The binder covers a mostly helical surface on a transcriptional regulator from Alphaproteobacteria, along with the loop at the start of that protein's chain. The binder is a 77-residue minibinder with four helices. All structures and binding outcomes here are computed predictions, not laboratory measurements.

Target sequence: MTLTCQFEPTVKARADRDPEFRRALVAEAVNSFVEGDIATMKTLLRDYINATDGFDAVAGTLGKSSKSLMRSLGPKGNPQLDTLAPLMAYAARRERIGGFTVVAAG

Starting binder: ELEFEIKSSNLEEVAEIVKKYSEEYVKEMKKKGNPSFEQKARLRRMERWLEALESADEDELIFIIYILIKLLKNLQQ

Predicted structure:
């Protein structure tokens, strides 16, 4: 069974106009990373970039080529920490996120 | 091979489908005898979001559906 979904225009439009939606998206990327779900982290970060400034602008801010950033966040990409950390910092600053809290699963 | 398009007009229909496939994923993952660390993390996250889906209002619903779809999509990799 193959399940596919693209970042649908309604979801993209919601992310574009709703800061709480964007903050939730970034927070879930962090949660995915902390919980060891790297594939989901990459997917959410790609969607965040596409919903906000786009790869050209974000990569330029990070001092990287757009192609390099796209590939590192692709399904087979393995982003190095010196790529991932500035990207996460950029997103957190853009969304005015002061910090993150991990909740114990119980 | 299922493809979804999330629209305001089909939100409840998509929620039902996504719930069904998410529940099936959770059931199948619990049958595995030795899931990887990443698989366990994805299972916990799906269960958390399925619980949130049960009490979601309209504003919350689109985000929850979106997250569940992304979690399910990564099942295919």
């Amino acid at each position: 069974m193959t399940l596919t979904c693209q970042f649908e225009p309604t979801v993209k439009a919601r992310a574009d106009r709703d800061p709480e939606f964007r903050r939730a998206l970034v927070a879930e990327a962090v949660n995915s990373f902390v919980e060891g779900d790297i594939a989901t982290m990459k997917t959410l970060l790609r969607d965040y970039i596409n919903a906000t400034d786009g790869f050209d602008a974000v990569a330029g801010t990070l001092g990287k080529s757009s192609k390099s950033l796209m590939r590192s966040l692709g399904p087979k990409g393995n982003p190095q920490l010196d790529t991932l950390a500035p990207l996460m910092a950029y997103a957190a600053r853009r969304e005015r996120i002061g910090g993150f809290t991990v909740v114990a699963a119980g | 091979e299922l493809e979804f398009e999330i629209k305001s007009s089909n939100l409840e229909e998509v929620a039902e489908i996504v719930k069904k496939y998410s529940e099936e994923y959770v059931k199948e993952m619990k049958k595995k005898g030795n899931p990887s660390f990443e698989q366990k993390a994805r299972l916990r996250r799906m269960e958390r979001w399925l619980e949130a889906l049960e009490s979601a209002d309209e504003d919350e619903l689109i985000f929850i559906i979106y997250i569940l779809i992304k979690l399910l999509k990564n099942l295919q990799q």

Each round mutates the parent sequence, the best design so far, and is compared with it. Mutated positions always belong to the binder.

## Round 1

Binder E5, in helix 1, lies against the like-charged target E8, and L72, in helix 4, touches target L3. What follows from E to I at position 5 and L to M at position 72?

Result: Predicted binding is essentially unchanged, so the parent sequence stays. Binder I5 meets target M1 and T2, while M72 has no steady partner. Gains and losses may cancel.

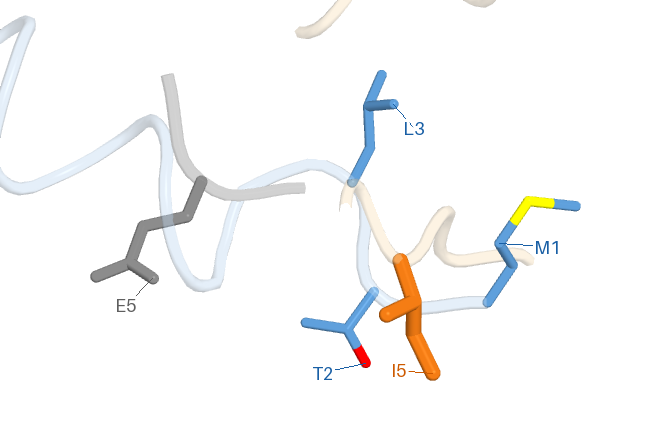
E to I at position 5 near target M1, T2 and L3, with old side chains gray, new ones orange and target residues blue. These views use one predicted model apiece and draw its polar contacts as dashes; the discussion ignores those that don't recur across predictions.

## Round 2

Binder F37, in helix 3, touches target G36. In helix 4, F63 rests on target F21, A24 and L25, and I67 on target E28 and L44. How do F to H at position 37, F to Y at 63 and I to V at 67 fare?

Result: The trio is predicted to weaken binding and is dropped. No reliable placement emerges, but added polarity and lost bulk may suit these largely nonpolar contacts poorly.

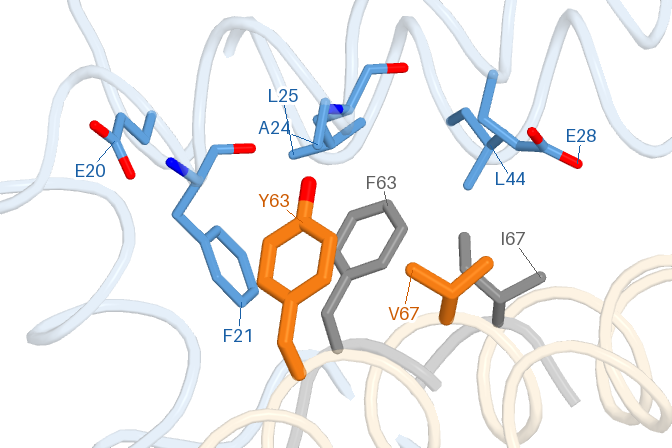
F to Y at 63 and I to V at 67, near target F21, L25 and L44.

## Round 3

Binder loop residues S9 and N10 have no steady partners. R45, in helix 3, forms salt bridges with target E28, E35 and D37 and a hydrogen bond with target S32. What about S to K at position 9, N to T at 10 and R to M at 45?

Result: This combination is predicted to strengthen binding and becomes the parent sequence. The binder shifts, and M45 lies against target S32, E35 and D37. Binder T10 meets target T4, while backbone hydrogen bonds join binder K9 to target F7 and binder L11 to target L3 and C5. This pairing may outweigh the lost salt bridges, though no single mutation can be credited.

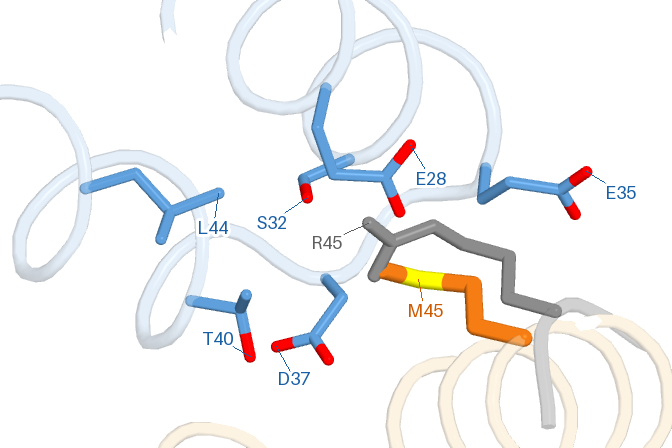
R to M at 45, near target S32, E35 and D37.

## Round 4

Binder E12, in helix 2, touches target L3 and shares a backbone hydrogen bond with it. Does E to K at position 12 matter?

Result: Predicted binding holds about level, and the parent sequence remains. Lysine keeps both contacts, suggesting that charge matters little here.

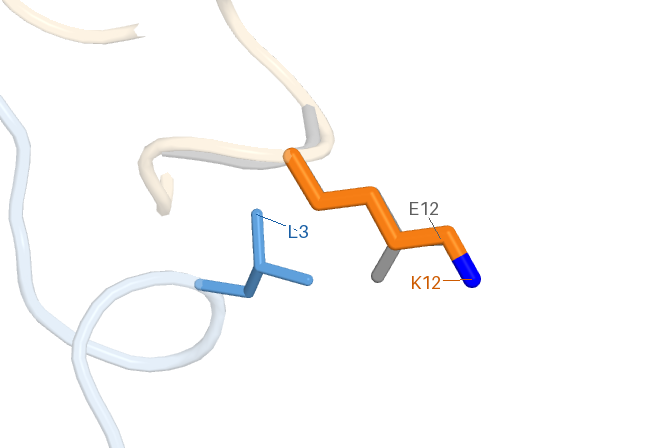
E to K at 12, beside target L3.

## Round 5

Binder A41, in helix 3, sits against target E35, G36 and D37. Y66, in helix 4, touches target F21, L25 and L44 and hydrogen-bonds to target D47. What happens with A to F at position 41 and Y to Q at 66?

Result: The pair is predicted to weaken binding sharply and is discarded, with no dependable complex modelled. Phenylalanine may crowd the target's loop, and glutamine cannot cover a nonpolar patch as a ring can.

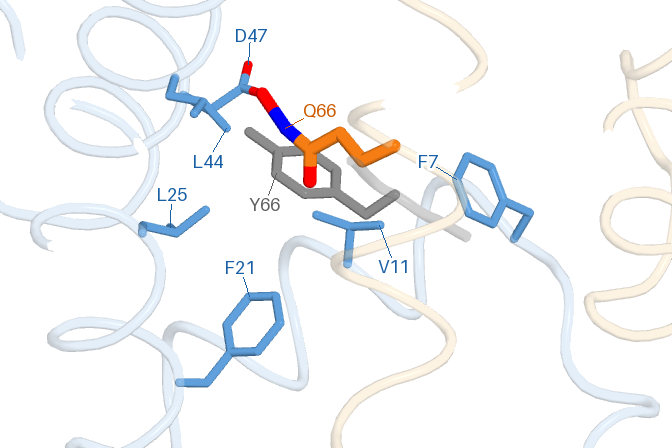
Y to Q at 66, near target F21, L25, L44 and D47.

## Round 6

Binder K9 and E12 form backbone hydrogen bonds with target F7 and L3, respectively. How do K to F at position 9 and E to F at 12 compare?

Result: They are predicted to weaken binding, so neither is kept. Both rings lack steady partners, and binder T10 and L11 lose contacts too. The bulk probably disturbs the backbone pairing.

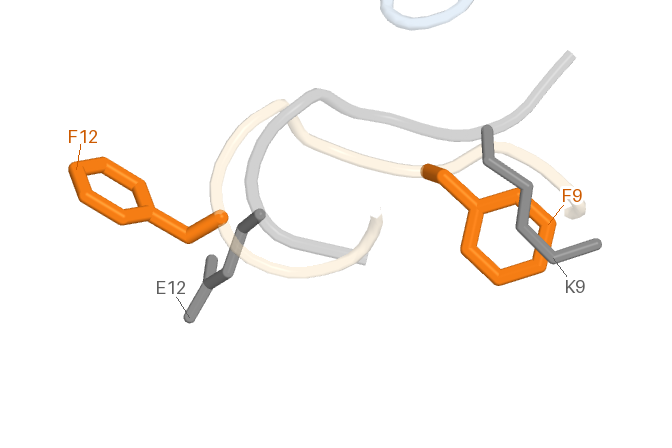
K to F at 9 and E to F at 12, with no target residue close enough to draw.

## Round 7

E1, at the tip of the binder chain, has no steady target contact. What does E to S at position 1 do?

Result: It is predicted to strengthen binding and joins the parent sequence. Serine also lacks a partner, and binder E38 stops resting against target D37. The contacts do not clearly explain the gain.

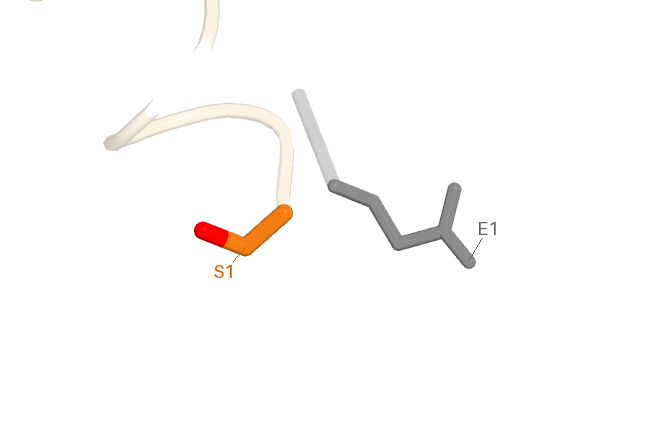
E to S at 1, with no target residue close enough to draw.

## Round 8

Binder loop residue S8 grazes target Q6 and E8. What comes of S to A at position 8?

Result: Losing the hydroxyl is predicted to weaken binding, so serine stays. Alanine brushes only target Q6. Such faint contacts explain little, but serine may help shape the loop.

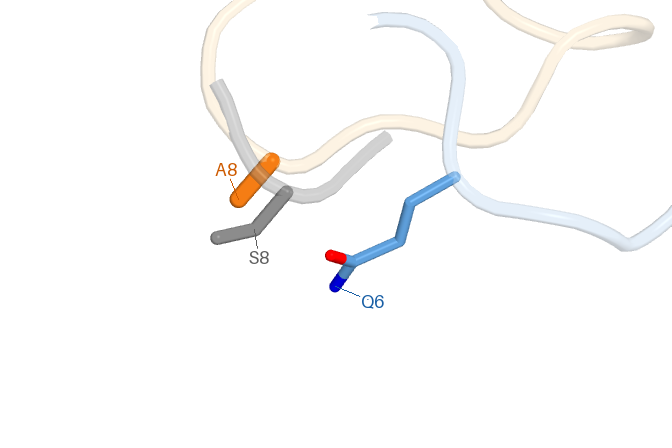
S to A at 8, beside target Q6.

## Round 9

Binder F37 touches target G36, and I65, in helix 4, touches target F7. What about F to M at position 37 with I to Y at 65?

Result: These mutations are predicted to weaken binding greatly and are dropped. Both keep their partners, yet binder K9 and L11 lose their backbone hydrogen bonds. A larger ring beside target F7 may displace the target's loop.

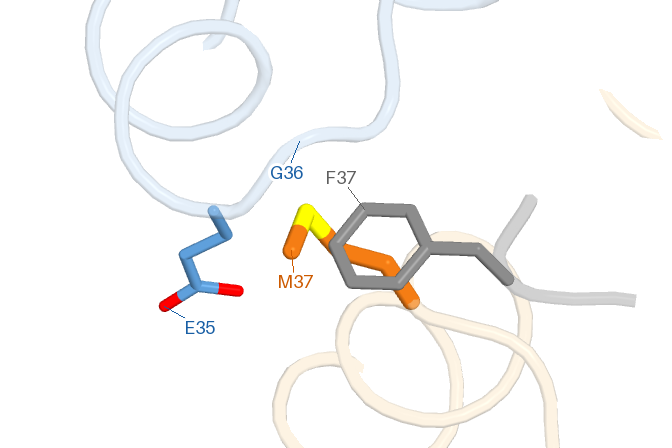
F to M at 37, near target E35 and G36.

## Round 10

Binder F37 meets target G36, while E38 lies near the like-charged target D37 and hydrogen-bonds to the target A39 backbone. N74, in helix 4, hydrogen-bonds to target T40 and T43. How do F to L at position 37, E to K at 38 and N to L at 74 fare?

Result: The set is predicted to weaken binding and is not kept. Binder L37 and K38 have no steady partners, and L74 touches target A39 and T40 without hydrogen bonding. Lost polar contacts may outweigh any relief of charge repulsion.

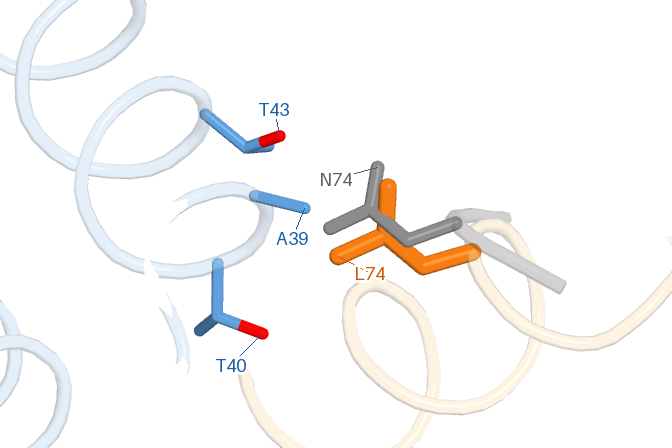
N to L at 74, near target A39, T40 and T43.

## Round 11

Binder A41 and M45 both rest against target E35 and D37, and I65 against target F7. What follows from A to I at position 41, M to F at 45 and I to Y at 65?

Result: Together they are predicted to weaken binding severely, and the parent sequence stands. The binder cannot be placed reliably. Each side chain grows, so crowding is plausible.

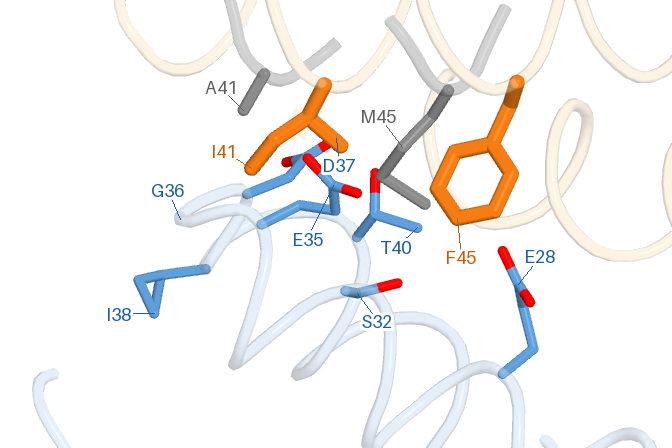
A to I at 41 and M to F at 45, near target S32, E35 and D37.

## Round 12

Binder T10 touches target T4, and E58, in helix 4, skims target M1, T2 and L3. What happens with T to V at position 10 and E to T at 58?

Result: The pair is predicted to weaken binding substantially and is discarded. Neither new residue holds a contact, and backbone bonds to target L3 and F7 disappear. Valine has threonine's shape without its hydroxyl, which may help organize the binder's loop.

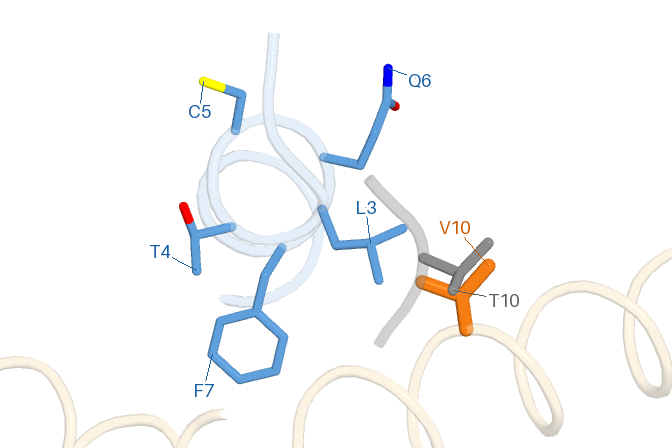
T to V at 10, near target L3, T4 and C5.

## Round 13

Binder E58 skims the start of the target chain, and I69, in helix 4, touches target F7. What about E to A at position 58 and I to T at 69?

Result: These mutations are predicted to strengthen binding, and both enter the parent sequence. Binder A58 grazes target M1, T69 still meets target F7, and Y66 picks up target L44. Smaller side chains may give the target's loop room to settle.

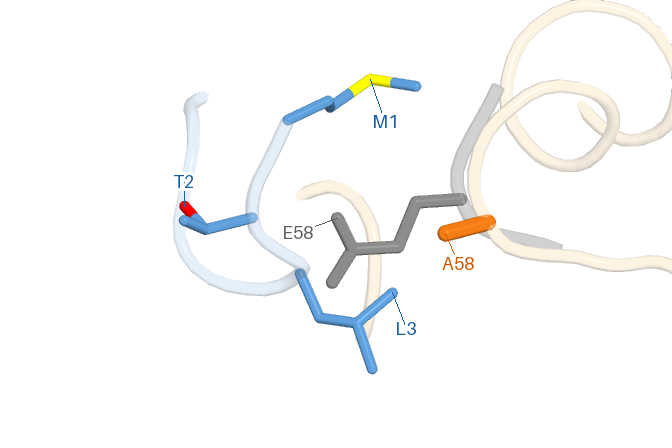
E to A at 58, near target M1, T2 and L3.

## Round 14

Binder K9 bonds to the target F7 backbone, I65 touches that same residue, and D59, in helix 4, brushes target R14. How do K to H at position 9, D to Y at 59 and I to F at 65 compare?

Result: They are predicted to weaken binding drastically, and none is retained. With no trustworthy placement, the cause is uncertain, though position 65 again receives a ring.

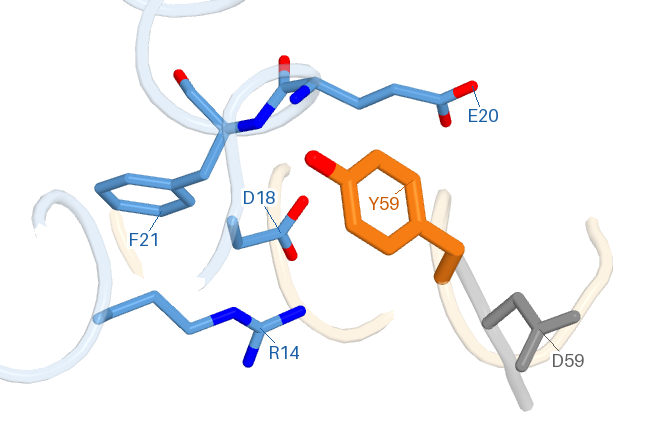
D to Y at 59, near target R14 and F21.

## Round 15

Binder A58 grazes target M1, and I65 rests on target F7. What comes of A to R at position 58 with I to F at 65?

Result: This pair is predicted to weaken binding greatly and is dropped. No convincing complex emerges, perhaps because both larger side chains crowd the target's loop.

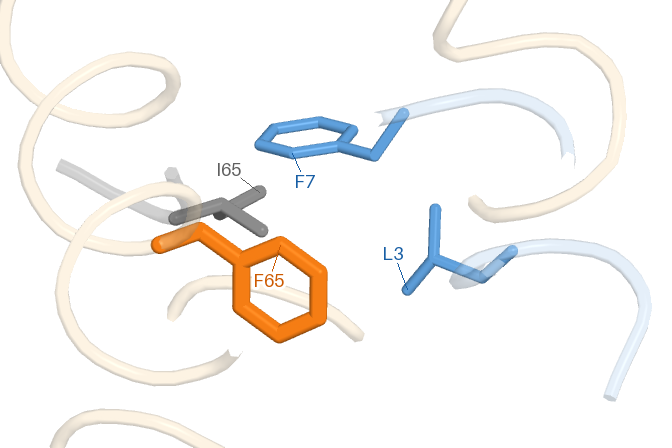
I to F at 65, near target L3 and F7.

## Round 16

Binder T10 lies against target T4. What does T to N at position 10, restoring the starting residue, do?

Result: This one mutation is predicted to weaken binding sharply, so threonine stays. Asparagine still touches target T4, but binder I62 and T69 lose target F7. Since valine also fared poorly, threonine's branching and hydroxyl may both help align the two chains.

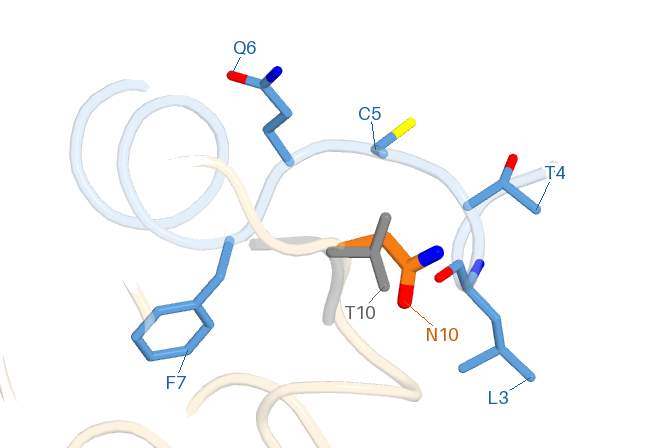
T to N at 10, near target T4 and F7.

## Round 17

Binder T10 touches target T4, F37 touches target G36, and R42, in helix 3, forms a salt bridge with target D37. What about T to V at position 10, F to K at 37 and R to I at 42?

Result: The trio is predicted to weaken binding severely and is discarded. Placement is unreliable, and losing the hydroxyl, the ring or the salt bridge could each contribute.

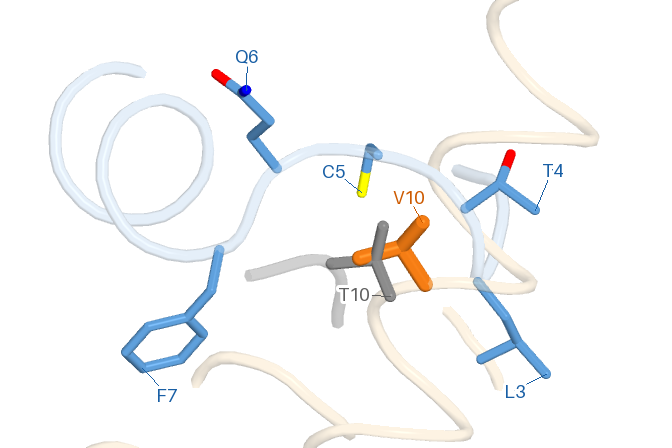
T to V at 10, near target T4 and C5.

## Round 18

Binder S8 brushes target Q6, and V14, in helix 2, rests on target F7. What follows from S to A at position 8 and V to A at 14?

Result: They are predicted to weaken binding greatly, leaving the parent sequence unchanged. Binder A14 has no steady partner, and backbone bonds to target L3 and F7 vanish. The drop exceeds that in round 8, suggesting that valine helps hold target F7.

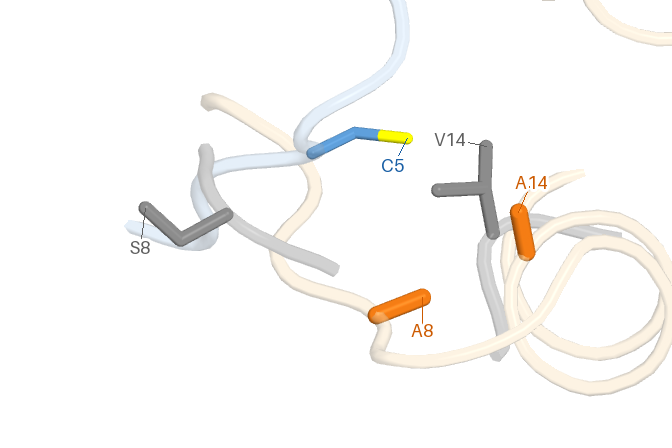
S to A at 8 and V to A at 14, with target C5.

## What this target favors

The best design carries the mutations from rounds 3, 7 and 13. It is predicted to bind far more strongly than the start, with a confidently modelled interface.

Final binder: SLEFEIKSKTLEEVAEIVKKYSEEYVKEMKKKGNPSFEQKARLRMMERWLEALESADADELIFIIYILTKLLKNLQQ

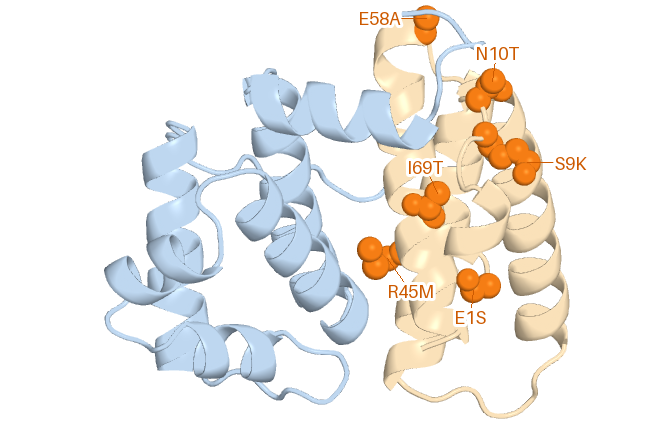
The final complex, with the target pale blue, the binder pale orange and side chains that differ from the start as orange spheres.

The predictions favor backbone pairing between binder K9, L11 and E12 and the target's opening loop, supported by serine at 8 and especially threonine at 10. Around target F7 they favor modest side chains: binder V14, I62, I65 and T69. Every variant with a ring at 65 fares much worse, although that change is never tested alone.

On the target's helices, the favored design covers F21, L25 and L44 with binder F63, Y66 and I67. Polar contacts border this patch: binder Y66 and K70 reach target D47, N74 reaches target T40 and T43, and R42, R44 and R48 pair with target D37 or E35.

The predictions also lean toward phenylalanine at binder position 37, alanine at 41 and 58, and methionine at 45, though this evidence comes from combined mutations. Above all, they discourage adding bulk beside the target's loops or disturbing the backbone pairing.